# Designing a minibinder for a Micromonas assembly factor

The target is NADH dehydrogenase [ubiquinone] 1 alpha subcomplex assembly factor 3 from Micromonas, possibly just one domain of it. Its binding site combines a strand, a helix and the neighboring loops.

Target sequence: MGAGGSSVIDTYTERGFVVGGVEHRGSVFLYQDMTLLWKVKDIAEVTQASLTAAHALRPPPDLLIVGCGARIGALPRETAEFFRDGETAVEVLDTPNAVATYNILVQEGRSVAAAMILPRTEG

Starting binder, 63 residues: MIVKYHIIILAPKTGKPLHELGFVGDEDDPDFRRKLRRLLRWLRRYVKKQGTITAKVIREELN

In silico complex, binder last:
Amino acid sequence: MGAGGSSVIDTYTERGFVVGGVEHRGSVFLYQDMTLLWKVKDIAEVTQASLTAAHALRPPPDLLIVGCGARIGALPRETAEFFRDGETAVEVLDTPNAVATYNILVQEGRSVAAAMILPRTEG
Amino acid sequence: MIVKYHIIILAPKTGKPLHELGFVGDEDDPDFRRKLRRLLRWLRRYVKKQGTITAKVIREELN
Repeated sequence: MGAGGSSVIDTYTERGFVVGGVEHRGSVFLYQDMTLLWKVKDIAEVTQASLTAAHALRPPPDLLIVGCGARIGALPRETAEFFRDGETAVEVLDTPNAVATYNILVQEGRSVAAAMILPRTEG
Repeated sequence: MIVKYHIIILAPKTGKPLHELGFVGDEDDPDFRRKLRRLLRWLRRYVKKQGTITAKVIREELN
């Protein structure tokens, strides 16, 4: 059941995410009832440019959950600094924890988007 | 028909791709069409507001 205007992630694998019963093969960007394929394969590729979608979608989310893959990692410094003074807070978690957190926040009606990298343990 | 819309954000000076998003679904589904219209509206507003980027949308049939 989709929450009022926002979609939860039903399940995921090393190859994709299932949202609203639909499989998306690859990394995804989610906001409200919109799921977009996101051409990012690891945390090093997360840049201002690859996250520009967060600024294009309106209203901007209060929080962006970044699932950084199977193991916790950090945003590149330049990317983290780009969001530090912006309207959207960024939270980086390994993808399993990011999915769980995102789903909880969506079900609570929070203003949250997600940028989820596949949880692959090796490339 | 299942389609994928490729949304490519381009740098204004060089036309270099800055990022690509995909939107996949059944274009005969009214819900998909509604979401696509909203996505394209957001894209149009964003491009206009920024004034320094352009966007390219490519439709691909996935049969």

All structures and binding effects described here come from computer prediction, and none from laboratory measurement. Each trial mutates the best binder so far, called the reference, and is compared with it. Mutations always belong to the binder, and target residues are marked as such.

## The strand pairing and the helix beside it

Trial 1. What does G22A+R34E+K35E do?

Result: It is predicted to destabilize the complex greatly, and no reliable arrangement emerges. In the reference, G22 in the second strand hydrogen bonds to target L37, backbone to backbone. On the helix, R34 forms a salt bridge with target D33, and K35 bonds to that residue's backbone. Glutamates could repel this aspartate, though no mutation is isolated.

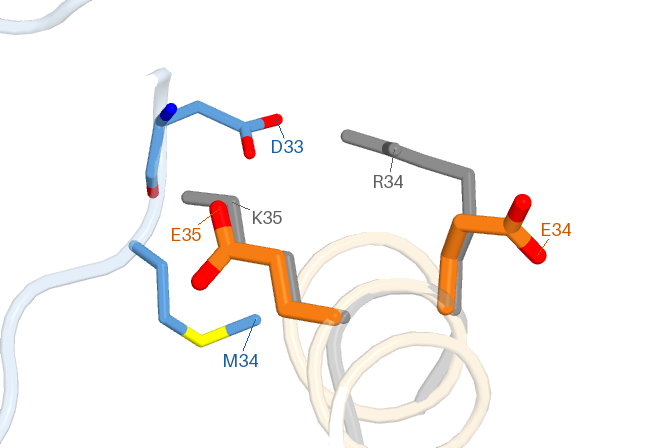
K35E and R34E near target D33 and M34, overlaid on the earlier pose, with old side chains gray, new ones orange and target residues blue. These views use one predicted model apiece and draw its polar contacts as dashes; the text follows the consensus of the predictions, so the two can differ.

Trial 2. How does K4R+E20L+F23E fare?

Result: Predicted affinity decreases sharply, and the binder's placement is uncertain. Originally, K4 in the first strand touches target L37. In the second, E20 pairs with target K39, and F23 rests against target M34 and L36. Leucine cannot form that salt bridge, and glutamate puts charge beside nonpolar residues, but their separate effects are unknown.

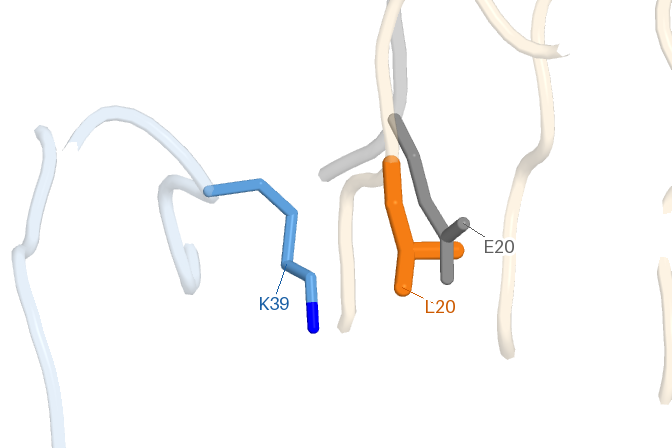
E20L beside target K39.

Trial 3. What follows from A11D+G22Y+R34K?

Result: This is expected to be a much weaker binder. Position 11 has no lasting target contact either way. Y22 keeps the backbone bond to target L37 and leans against it, while Y46 gains a hydrogen bond to target H55. K34 loses the salt bridge to target D33, perhaps because lysine is shorter, although that loss need not be the cause.

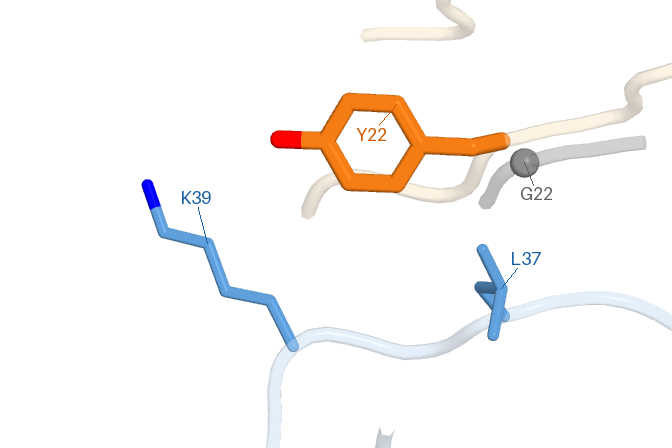
G22Y with target L37 and K39.

Trial 4. What about K35Q+R38A+Y46F, all on the helix?

Result: The set is predicted to be very harmful, leaving the interface unresolved. It removes the positive charges of K35 and R38, which both engage target D33. It also takes the hydroxyl from Y46, which lies against target T52, H55 and A56. Weaker attraction to the aspartate is one possible explanation.

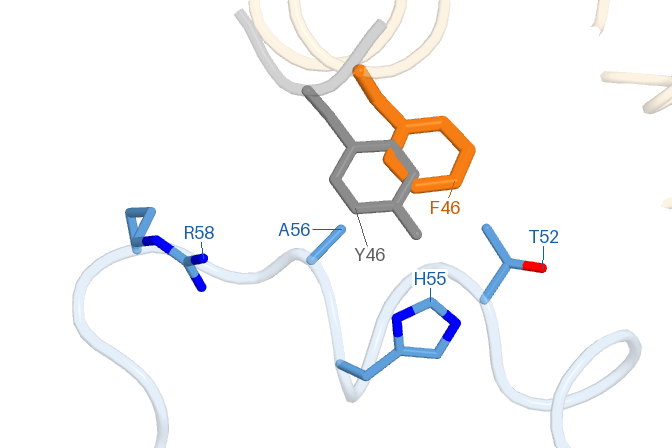
Y46F among target T52, H55, A56 and R58.

## The binder's strands

Trial 5. What does A11D do alone?

Result: It is predicted to be harmless, with no clear gain, so the reference stays. Neither residue holds a contact with the target from this spot in the first strand. That points toward the other mutations in trial 3.

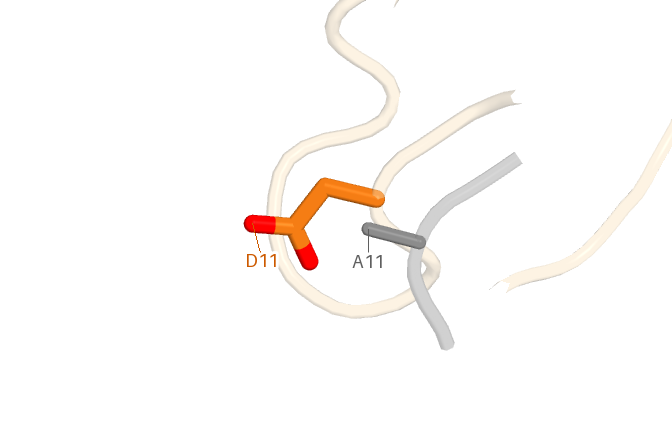
A11D, with no target residue near enough to draw.

Trial 6. How does the starting binder respond to F23D?

Result: The mutation is predicted to diminish binding severely, and the model cannot settle on a complex. A small, charged side chain replaces the ring that covers target M34 and L36. This binder may depend on that nonpolar contact.

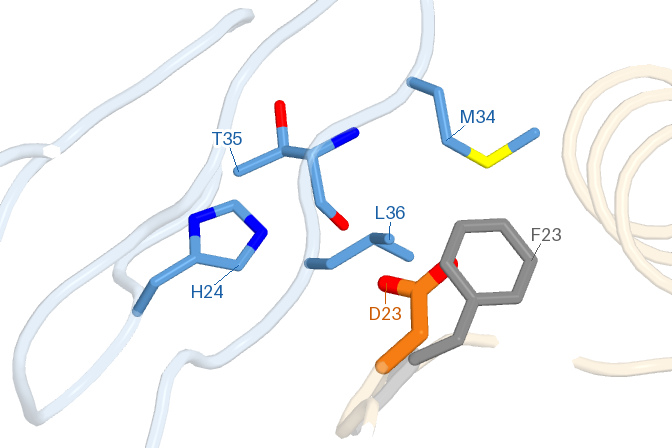
F23D overlaid on the earlier pose, near target H24, M34, T35 and L36.

Trial 7. What happens with G22Y alone?

Result: Predicted affinity decreases steeply, this time without a trustworthy structure. Glycine bonds to target L37 through its backbone alone. Tyrosine can keep that bond, as trial 3 shows, so simple obstruction is an incomplete explanation. Glycine's small size or flexibility may suit the pairing.

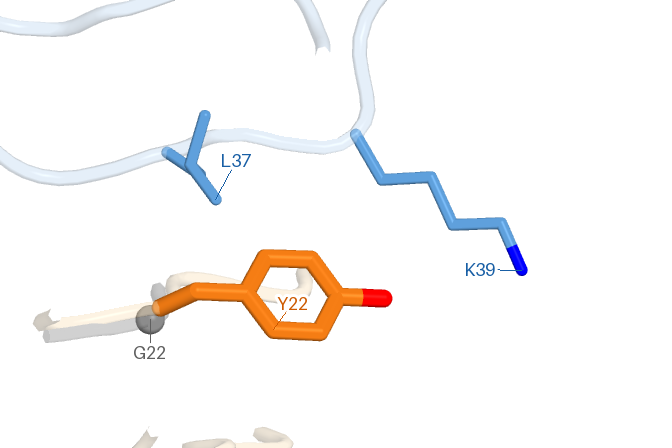
G22Y next to target L37 and K39.

## The helix face and neighboring positions

Trial 8. What is the effect of L39M?

Result: It is predicted to destabilize the complex. L39 on the helix sits against target M34 and L36, which methionine only grazes. F23 also loses target M34, although W42 gains target A56. Branched leucine probably fills this space better than flexible methionine.

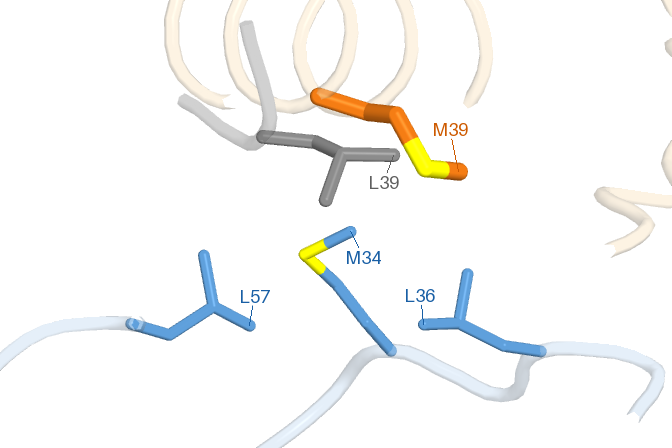
L39M with target M34, L36 and L57.

Trial 9. How does P12K+K35R+A55I compare?

Result: It is predicted to boost binding greatly and becomes the reference. K35 hydrogen bonds to the backbone of target D33, whereas R35 forms a salt bridge with that residue, still touching target M34. L18 gains target A49, and W42 gains target Y31 and A56. Position 12 in a loop and position 55 in the third strand make no lasting target contact, but could influence the fold. Arginine's broad charged tip suits aspartate, yet the credit belongs to the set.

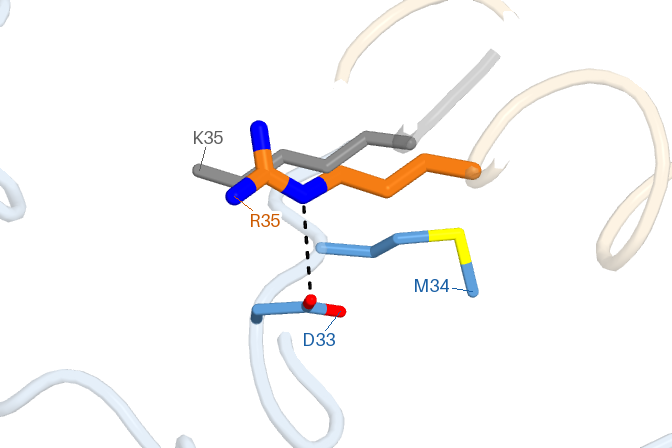
K35R beside target D33 and M34.

Trial 10. What does H19A+F23V+Y46I do?

Result: The variant is expected to be a weaker binder. In the second strand, A19 retains target A49 and S50 but gives up histidine's contacts with target W38 and K39. V23 loses target M34 and only brushes L36, while I46 loses target T52. The R35 salt bridge and a hydrogen bond from W42 to the backbone of target R58 also disappear. Together, the smaller side chains may loosen the fit.

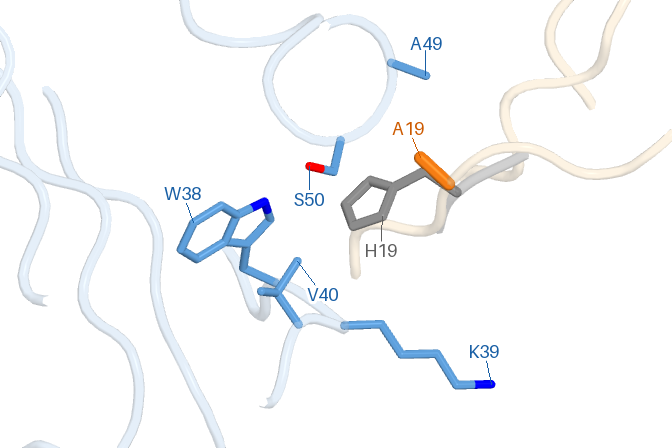
H19A near target W38, K39, V40, A49 and S50.

Trial 11. What comes of L18T+G22M+R38S?

Result: It is predicted to destabilize the complex severely, with no dependable binding geometry. The mutations shrink the strand residue touching target A49, enlarge the glycine paired with target L37, and remove the R38 salt bridge to target D33. The outcome fits a preference for glycine without isolating it.

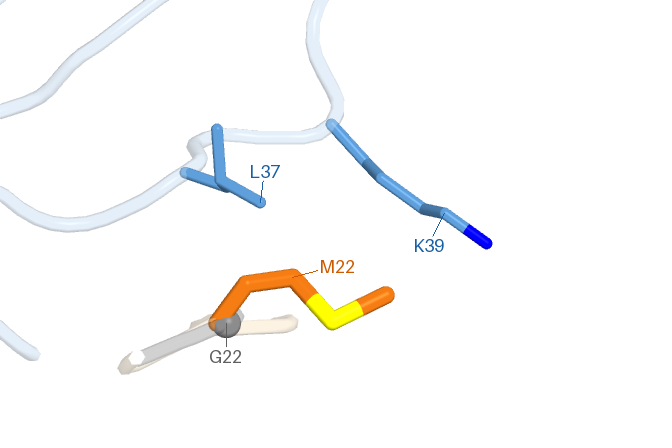
G22M overlaid on the earlier pose, beside target L37 and K39.

Trial 12. And E20Y+W42Y+Y46L?

Result: Predicted affinity decreases drastically, and the binder's position is doubtful. Tyrosine cannot reproduce the E20 salt bridge to target K39. On the helix, W42 spans target Y31, M34, A56, L57 and R58, with Y46 alongside on the target helix. Smaller replacements may cover this surface poorly.

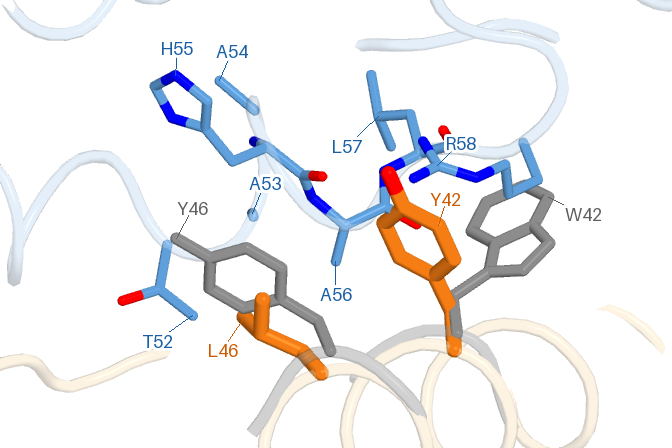
W42Y and Y46L overlaid on the earlier pose, with target residues T52 through R58.

Trial 13. What does R38L do alone?

Result: The swap is predicted to be harmless, and the reference is unchanged. Leucine gives up the salt bridge to target D33 and finds no lasting partner, while W42 loses its bond to target R58. Both interactions appear dispensable here, perhaps because R34 and R35 remain near the aspartate.

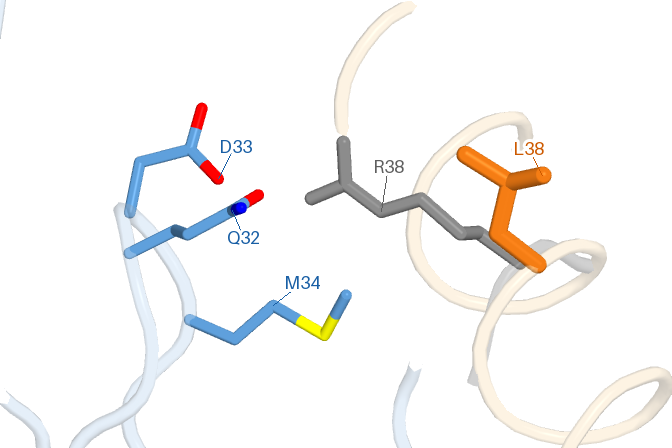
R38L near target Q32, D33 and M34.

Trial 14. How does Y46L fare by itself?

Result: It is predicted to diminish binding. Leucine keeps target T52 and A56 but misses H55, and W42 stops resting against target R58. Tyrosine's long, flat side chain seems to cover the target helix better.

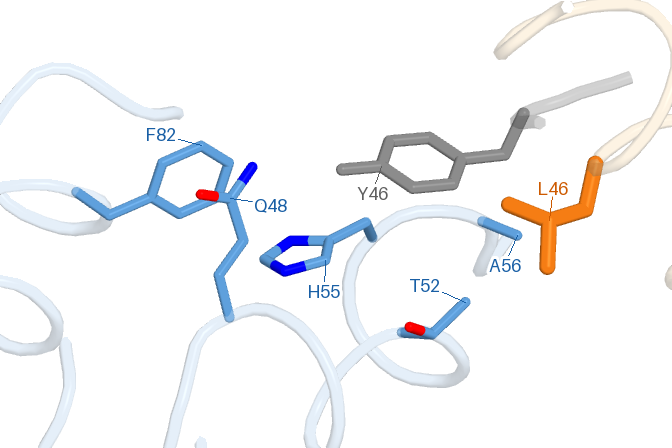
Y46L among target Q48, T52, H55, A56 and F82.

Trial 15. What is the effect of R35Y?

Result: This is expected to be a far weaker binder, with no convincing placement. R35 lies along target D33 and M34 and pairs with the aspartate's charge. A neutral, rigid ring probably suits this spot less than a flexible, positive side chain.

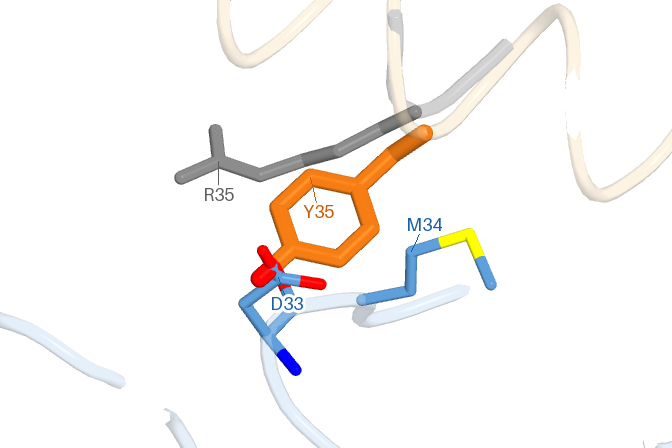
R35Y overlaid on the earlier pose, by target D33 and M34.

## The nonpolar center

Trial 16. What follows from F23I+L39K+Y46V?

Result: The combination is predicted to be highly harmful, and the modelled complex is unreliable. F23 and L39 both contact target M34 and L36, so lysine brings charge into a nonpolar cluster. Valine also offers the target helix less surface than Y46. Any of the mutations could contribute.

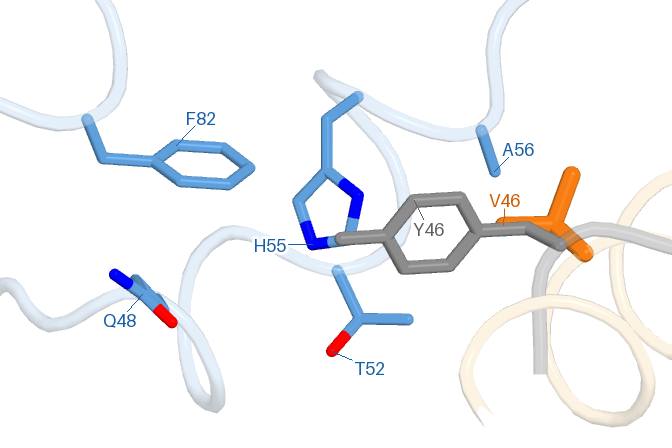
Y46V near target Q48, T52, H55, A56 and F82.

Trial 17. What does L43G do?

Result: It is predicted to destabilize the complex strongly. L43 only skims target T52, A53 and A56, and glycine makes no lasting contact. K4 and V24 gain target L37, but L18 loses target A49, and W42 loses target A56 and its bond to R58. Leucine's light contacts hardly explain so large an effect. Glycine may weaken the binder's helix and shift the interface.

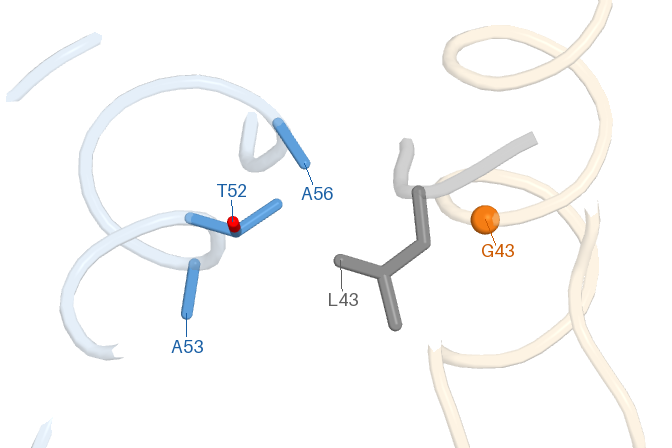
L43G facing target T52, A53 and A56.

Trial 18. How does the current reference respond to F23D?

Result: Predicted affinity increases, and this variant becomes the reference. D23 keeps target L36 but loses M34. R35 and W42 also lose target M34, and the R35 salt bridge disappears. These contacts do not explain the gain. Since F23D is predicted to be very harmful in trial 6, its effect appears to depend on P12K+K35R+A55I.

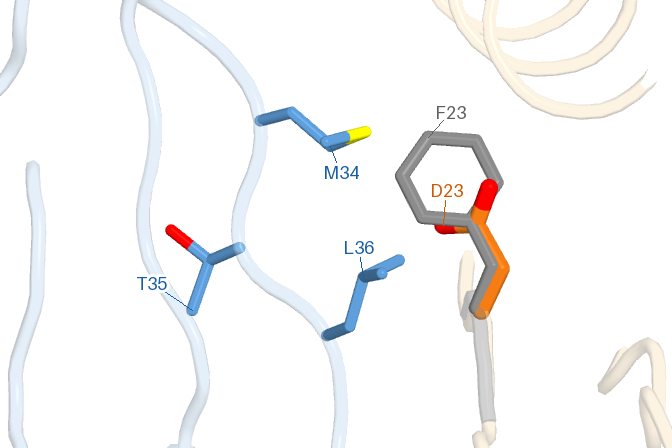
F23D beside target M34, T35 and L36.

## The whole interface

The best design overall carries P12K+F23D+K35R+A55I. It is expected to be a much stronger binder than the starting design, and its interface is modelled with confidence.

Final sequence: MIVKYHIIILAKKTGKPLHELGDVGDEDDPDFRRRLRRLLRWLRRYVKKQGTITIKVIREELN

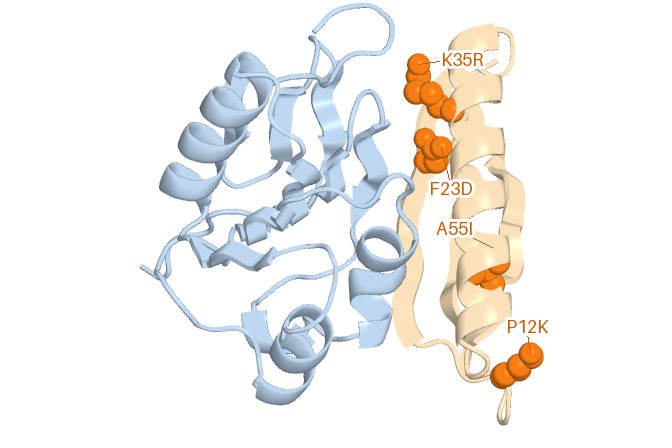
The final complex, with the target pale blue, the binder pale orange and side chains that differ from the start as orange spheres.

The predictions favor a binder that pairs a strand with the target while laying a helix alongside. In the strand, E20 and G22 make backbone bonds to target K39 and L37, and E20 adds a salt bridge. H19 and L21 cover target W38 and its neighbors. Every variant that replaces G22 has much lower predicted affinity.

On the helix, the predictions favor leucine at 39 against target M34 and L36, leucine at 43, and large aromatics at 42 and 46 over target Y31, T52 and H55 through R58. Target D33 suits positive side chains at 34 and 35, while the charge at 38 appears optional.

The changes to avoid, by these predictions, are a larger side chain at 22, tyrosine at 35, methionine at 39, glycine at 43 and leucine at 46. Acidic residues facing target D33 are also suspect, though tried only in combination. Position 23 has no fixed rule: aspartate is predicted to be helpful only alongside P12K+K35R+A55I, so it needs judging in each background.